Q: An aspartate sits at the edge of a largely hydrophobic patch on primate ArfGAP with dual PH domains 2. How does this nanobody meet it?

Target: MGDRERNKKRLLELLQAAGTGNAHCADCGAADPDWASYKLGIFICLNCSGVHRNFPDISKVKSVRLDFWDDSIVEGLKGTMDSS

Starting nanobody: QVQLQESGGGLVQAGGSLTLSCAVSGLEDGPGWNGWFRQAPGKEREFVAAIPPPGGWLYYTDSVKGRFTISRDNAKNTVFLQMNSLKPEDTAVYYCAARTPEEEDDNDPKGPLGYWGQGTQVTVSS

In silico complex, binder last:
């Protein structure tokens, strides 16, 4: 019961974590990004996520709001951010 | 009207260098992102490099990392691709691309970069 709710909470906590810079798009600096590259471990805005679709071997993107995030994808995102 | 014009292509020996240029015109606000793609004979067009508007992270396909550098002169609306240590497998038509800053009420990403030049041939001989 709660995979969707739990993982949404986990993503929100990552976005809001102090000192990480996650509250701004990693590419253009726009506030309140709502997409992520779970391969690169960054949060990005809608416009920049569209550009990332041009290099799928380097970056894999999902919408924080609209896409389903299972446990493995959330763990992968967090692990990549921690190892950056 | 938006126009992108590549220049700097040509024939070069393996191990050599070339600098590609892309003059961008018709964009009052300048492009948001710029990129280079290439297409070798018999292959699909592939991503080479991209540069975001605020000078953030530069992106390169793995096969060119350490050899190619993308850059942009915003005052001249010109994008560059410096290509060093060229190999025969770098032979391709190189295309400059740009994404306009455009907002829509849409949760999906916009598509690819949107604007493309006509291409410039790079041929690397052994």
């Amino acid at each position: 019961m709660g995979d969707r709710e739990r993982n949404k909470k986990r993503l929100l906590e990552l976005l809001q974590a102090a000192g990480t810079g996650n509250a701004h798009c990693a590419d253009c600096g726009a506030a309140d990004p709502d997409w992520a590259s779970y391969k690169l471990g960054i949060f990005i805005c809608l416009n920049c996520s569209g550009v990332h679709r041009n290099f799928p071997d380097i970056s894999k993107v999902k919408s924080v709001r609209l896409d389903f995030w299972d446990d493995s994808i959330v763990e992968g995102l967090k692990g990549t951010m921690d190892s950056s | 009207q938006v126009q992108l014009q590549e220049s700097g292509g040509g024939l070069v020996q393996a191990g050599g260098s070339l600098t590609l240029s892309c003059a961008v015109s018709g964009l009052e606000d300048g492009p948001g992102w710029n990129g280079w793609f290439r297409q070798a004979p018999g292959k699909e067009r592939e991503f080479v490099a991209a540069i975001p508007p605020p000078g953030g992270w530069l992106y390169y396909t793995d096969s060119v990392k350490g050899r190619f550098t993308i850059s942009r002169d915003n005052a001249k609306n010109t994008v560059f691709l410096q290509m060093n240590s060229l190999k025969p497998e770098d032979t391709a038509v190189y295309y400059c691309a740009a994404r306009t800053p455009e907002e829509e009420d849409d949760n999906d990403p916009k598509g690819p970069l949107g604007y493309w030049g006509q291409g410039t041939q790079v041929t690397v001989s052994s």

A: All structures and outcomes here are computed predictions, untested by experiment. With each chain numbered sequentially, that aspartate is the target's D27. The binder's Y59, in CDR2, hydrogen-bonds to D27 and H52 and rests against F55, while its P52 and P53 cover target D27 and C28. W33 in CDR1 lies across target D27, C48 and V51. Framework F37 meets target N54, and F47 meets F55 and I58. In CDR3, R99 hydrogen-bonds to target N47 and joins L113 against the helix at V51.

Q: In CDR3, P109 grazes target R53. P109W: keep or toss, binding-wise?

A: Toss; predicted binding is far worse. No reliable pose emerges. Tryptophan may be too large to fit beside the target helix.

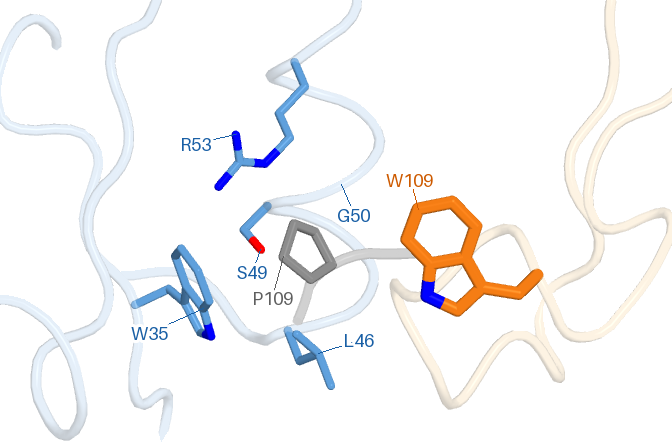
P109W near target L46, G50 and R53, with the old side chain gray, the new one orange and target residues blue. Throughout, dashed lines are the polar contacts of just the one model drawn; the text goes by what most predictions agree on, which may be fewer bonds.

Q: The binder's L113 rests on target V51. Does L113K strengthen binding?

A: Yes, it is predicted to, and this design becomes the baseline, the best so far. The lysine has no lasting contact with the target, so contacts don't explain the gain.

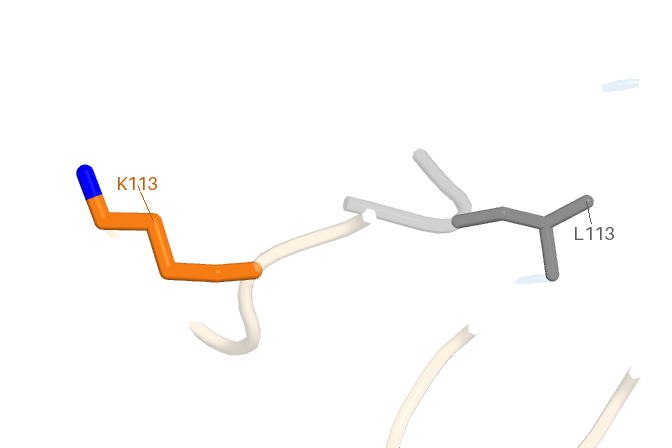
L113K, with no target residue near enough to draw.

Q: T100 and P101 in CDR3 both brush target N47. Does T100I with P101L do anything to binding at all?

A: Not really, it's predicted to be neutral, and neither is kept. The pose shifts, with both new residues skimming target V51 and N54. Binder P54 and W57 settle against the target's A26–C28 loop, but binder F37 and P53 lose their contacts, perhaps an even trade.

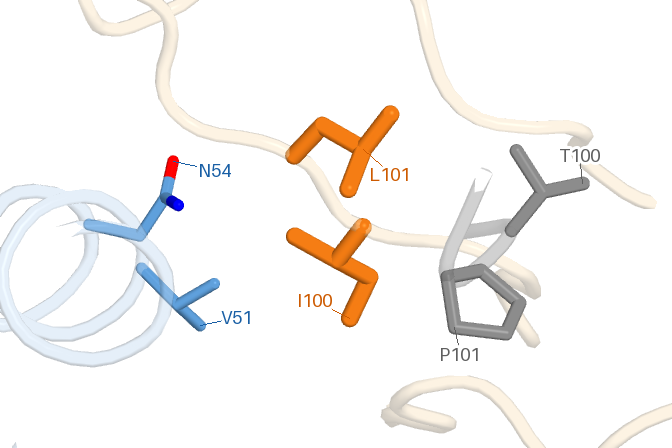
T100I and P101L beside target V51 and N54.

Q: P53 in CDR2 sits against target C28. Can you tell me whether P53V improves or worsens binding?

A: It worsens predicted binding greatly, leaving no dependable pose. Valine is also small and nonpolar, so the likely loss is proline's hold on the loop's shape.

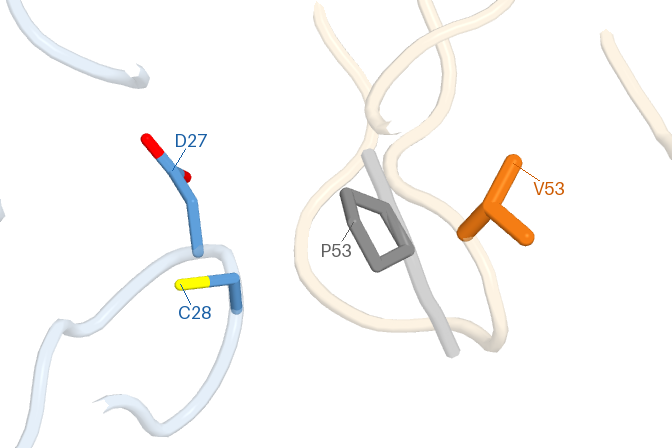
P53V beside target D27 and C28.

Q: In the baseline, Y59 hydrogen-bonds to target D27 and contacts L40, H52 and F55. Does the Y59M design bind less well?

A: Yes, far less well in the prediction, and its placement is uncertain. Methionine offers neither a hydroxyl for the aspartate nor a flat ring for the surrounding side chains, which probably accounts for the drop.

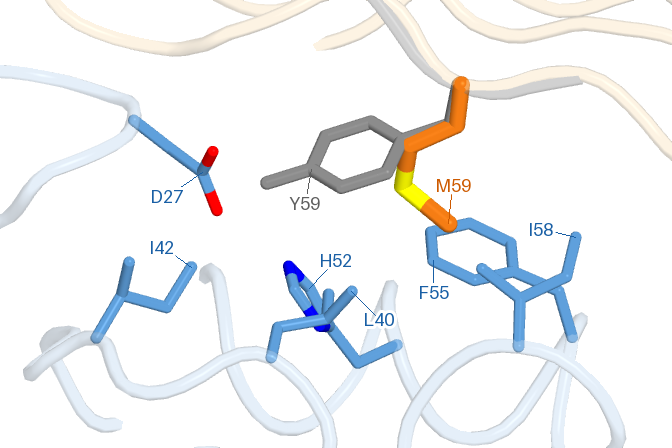
Y59M among target D27, L40, H52 and F55.

Q: At that same tyrosine, how does Y59L look for binding?

A: Poor; modelled binding deteriorates sharply, again without a convincing pose. Hydrophobicity alone seems insufficient here, and Y59 stays.

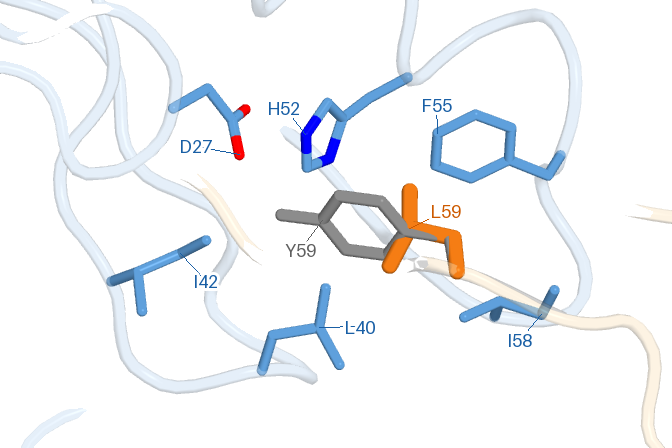
Y59L among target D27, L40, H52 and F55.

Q: The binder's W33 covers target D27, C48, V51 and H52, while its T100 grazes N47. W33A with T100V: keep or toss?

A: Toss; expected binding is much worse, with no settled pose. Losing the broad tryptophan ring is the likelier cause, since position 100 tolerates isoleucine in an earlier design, but this pair doesn't separate the effects.

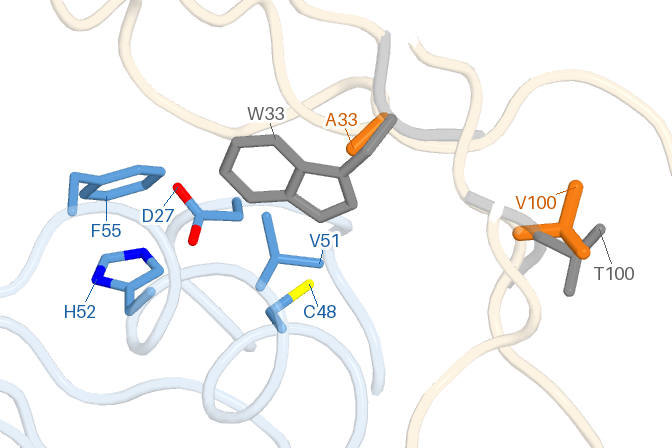
W33A and T100V with target D27, C48, V51 and H52.

Q: W57 in CDR2 lightly touches target A26 and D27, and the binder's P109 now has no stable partner. Does W57P with P109Y strengthen binding?

A: Yes, predicted binding strengthens, and both substitutions join the baseline. P57 keeps the same light contacts, while Y109 lies against target L46. Tyrosine may cover that leucine where the larger tryptophan cannot fit, and proline may steady CDR2, but neither can be credited alone.

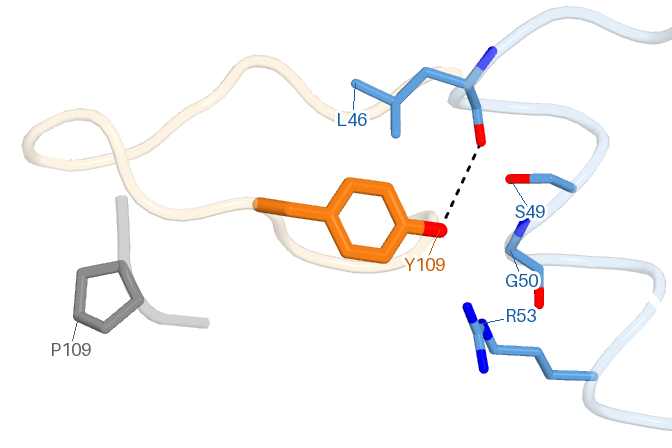
P109Y near target L46, S49, G50 and R53.

Q: The binder's P52 rests on target D27, and its P101 on N47. Does P52K with P101Y do anything to binding?

A: Yes, it weakens computed binding severely, so both are dropped. No trustworthy pose remains. Lysine might seem a match for aspartate, but replacing these prolines could reshape the loops or crowd the interface, and either substitution could be responsible.

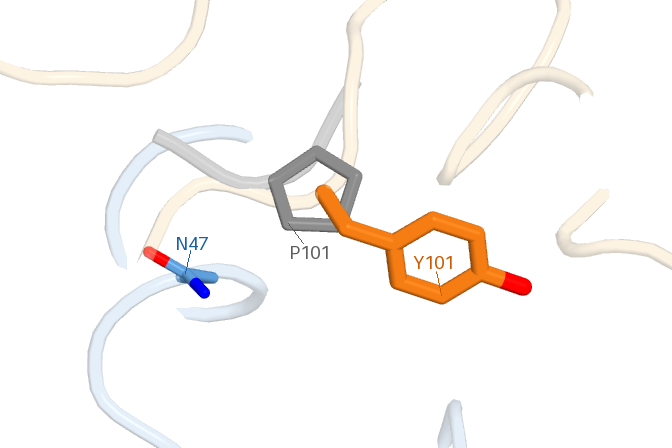
P101Y beside target N47.

Q: E104 in CDR3 leans on target L46. Does E104Q improve or worsen binding?

A: Neither; it looks neutral in the prediction, and E104 stays. Glutamine loses the contact, which suggests it contributes little.

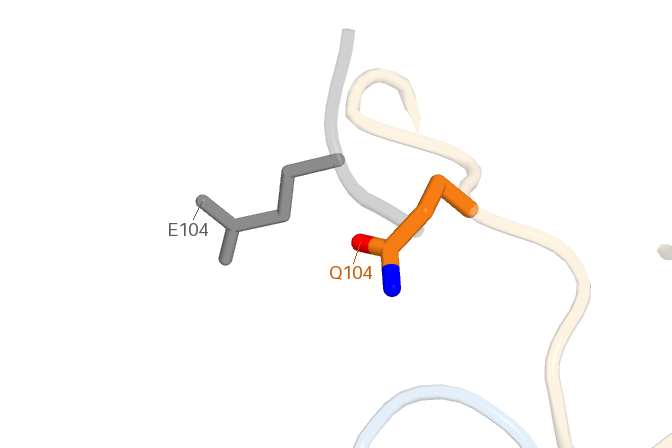
E104Q, with no target residue within drawing range.

Q: The binder's W33 now spans target D27, C48, V51, H52 and F55. Does the W33K design bind less well than the baseline?

A: Yes, it is predicted to bind far less well, and it cannot be placed with confidence. This substitution isolates W33: a positive charge near D27 apparently cannot replace a wide ring over the helix.

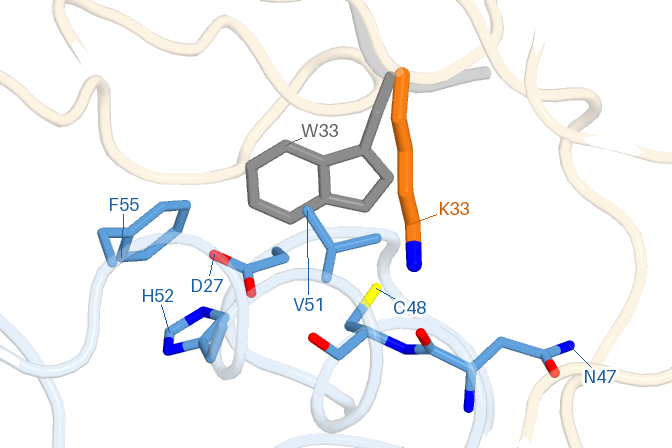
W33K among target D27, C48, V51, H52 and F55.

Q: R99 in CDR3 now only skims target V51 and N54. How does R99F look for binding?

A: Promising: predicted binding improves, and R99F enters the baseline. Phenylalanine sits against both residues, and binder Y59 gains contact with target I58. A nonpolar ring probably suits the surface around V51 better than a flexible, charged arginine.

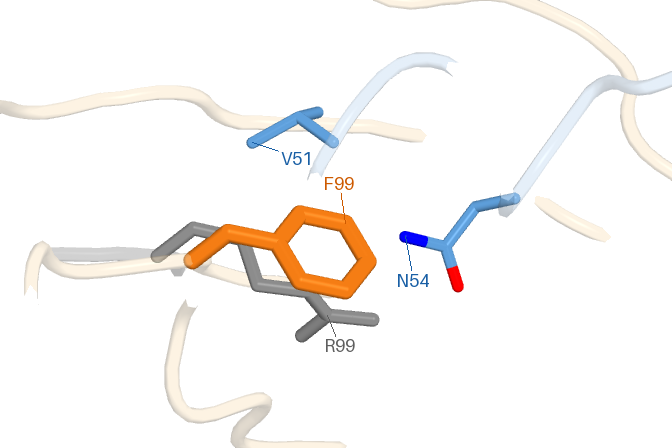
R99F beside target V51 and N54.

Q: G55 in CDR2 brushes target D27, while D108 in CDR3 has no consistent contact. G55L with D108Y: keep or toss?

A: Either. Predicted binding is about the same, so the baseline stands. Neither new side chain engages the target. Binder P54 replaces P53 against target C28, and binder P112 leaves N47.

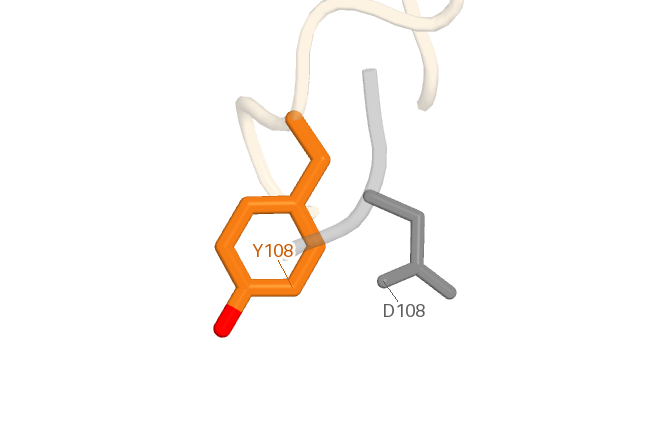
D108Y, with no target residue close enough to show.

Q: Does D108Y alone, at that unengaged position, strengthen binding?

A: No, modelled binding stays about the same, and D108 remains. The new tyrosine finds no partner. Binder Y109 gains a hydrogen bond to target N47 as P112 loses contact with it, possibly cancelling out.

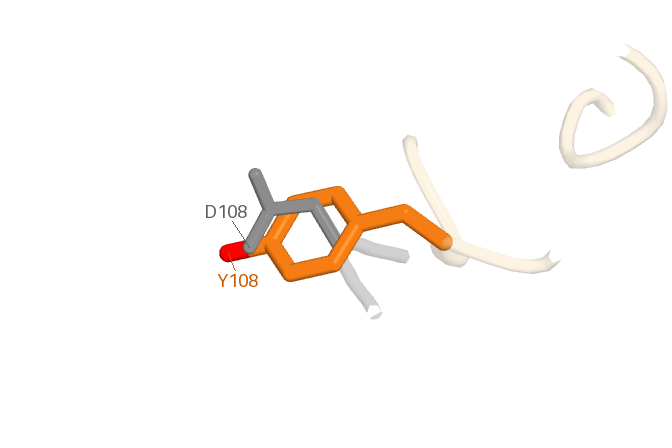
D108Y alone, with no target residue near enough to draw.

Q: G32 in CDR1 has no regular contact with the target. Does G32L do anything to binding at all?

A: Not really, it's computed to be neutral and isn't kept. Leucine makes no lasting contact either. The bond from binder Y109 to target N47 appears again, without evident benefit.

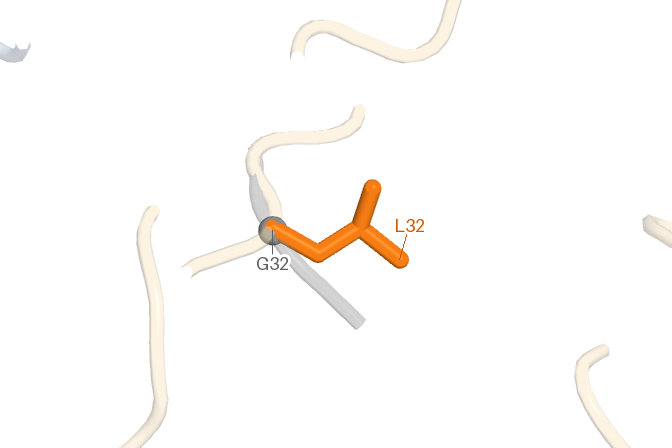
G32L, with no target residue in drawing range.

Q: Neither D105 nor K110 in CDR3 holds on to the target. Can you tell me whether D105E with K110P improves or worsens binding?

A: Neither; the prediction is neutral, and the baseline is unchanged. Both new residues stay unengaged. Binder Y109 bonds to target N47, while Y59 loses target I58.

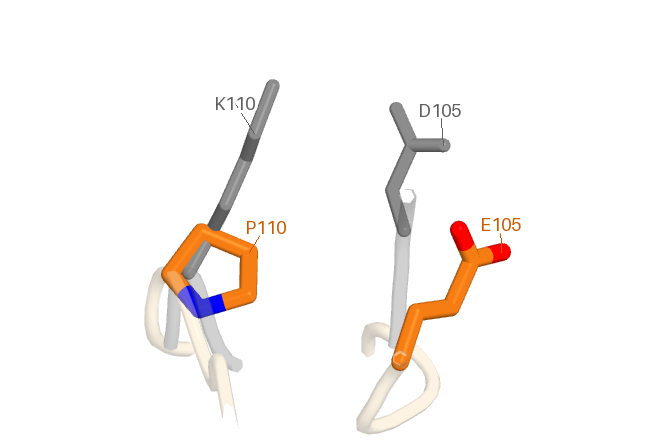
D105E and K110P, with no target residue close enough to show.

Q: N107, also in CDR3, lacks a stable target contact. Does the N107E design bind less well than the baseline?

A: No, it is expected to bind about as well, though it isn't carried forward. Glutamate also has no partner, which is probably why the added charge matters little.

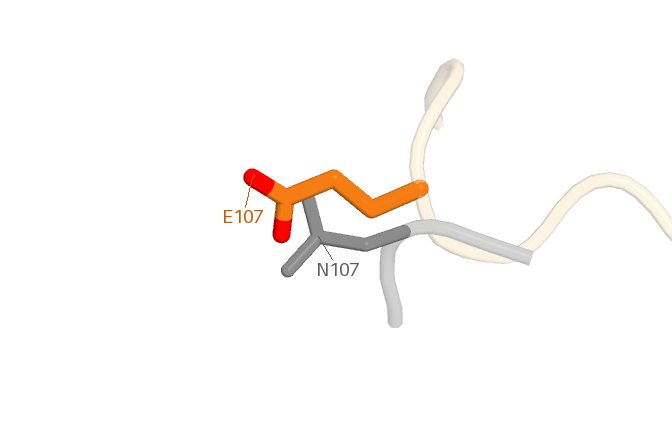
N107E, with no target residue near enough to draw.

Q: Which design comes out best overall?

A: The one carrying L113K, W57P, P109Y and R99F. Its predicted binding is far better than the starting design's, with moderate confidence in the modelled interface.

Final nanobody: QVQLQESGGGLVQAGGSLTLSCAVSGLEDGPGWNGWFRQAPGKEREFVAAIPPPGGPLYYTDSVKGRFTISRDNAKNTVFLQMNSLKPEDTAVYYCAAFTPEEEDDNDYKGPKGYWGQGTQVTVSS

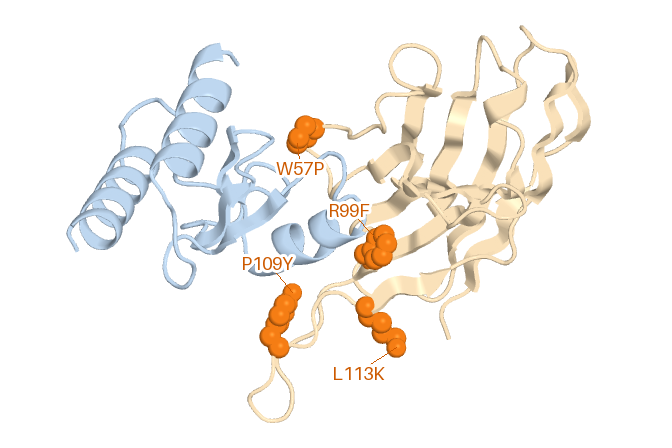
The final complex, with the target pale blue, the binder pale orange and the substituted side chains as orange spheres.

Q: What does this target want from a binder?

A: The predictions favor aromatic side chains over the target's helix and neighboring loops. At the center, the binder's W33 provides a broad ring from target D27 to F55, and Y59 combines ring packing with a hydrogen bond to D27. Phenylalanine at 99 suits target V51 and N54, alongside framework F37 on N54 and F47 on F55 and I58. Binder prolines 52 and 53 fit against target D27 and C28, and prolines 101 and 112 against the helix near N47. Y109 on target L46 is favored together with P57, and K113 is favored for reasons the contacts don't reveal.

The predictions argue against lysine at 33, methionine or leucine at 59, valine at 53 and tryptophan at 109, as well as the pairs W33A with T100V and P52K with P101Y. Substitutions at 32, 104, 105, 107, 108 and 110, whose new side chains stay off the target, leave expected binding about where it is.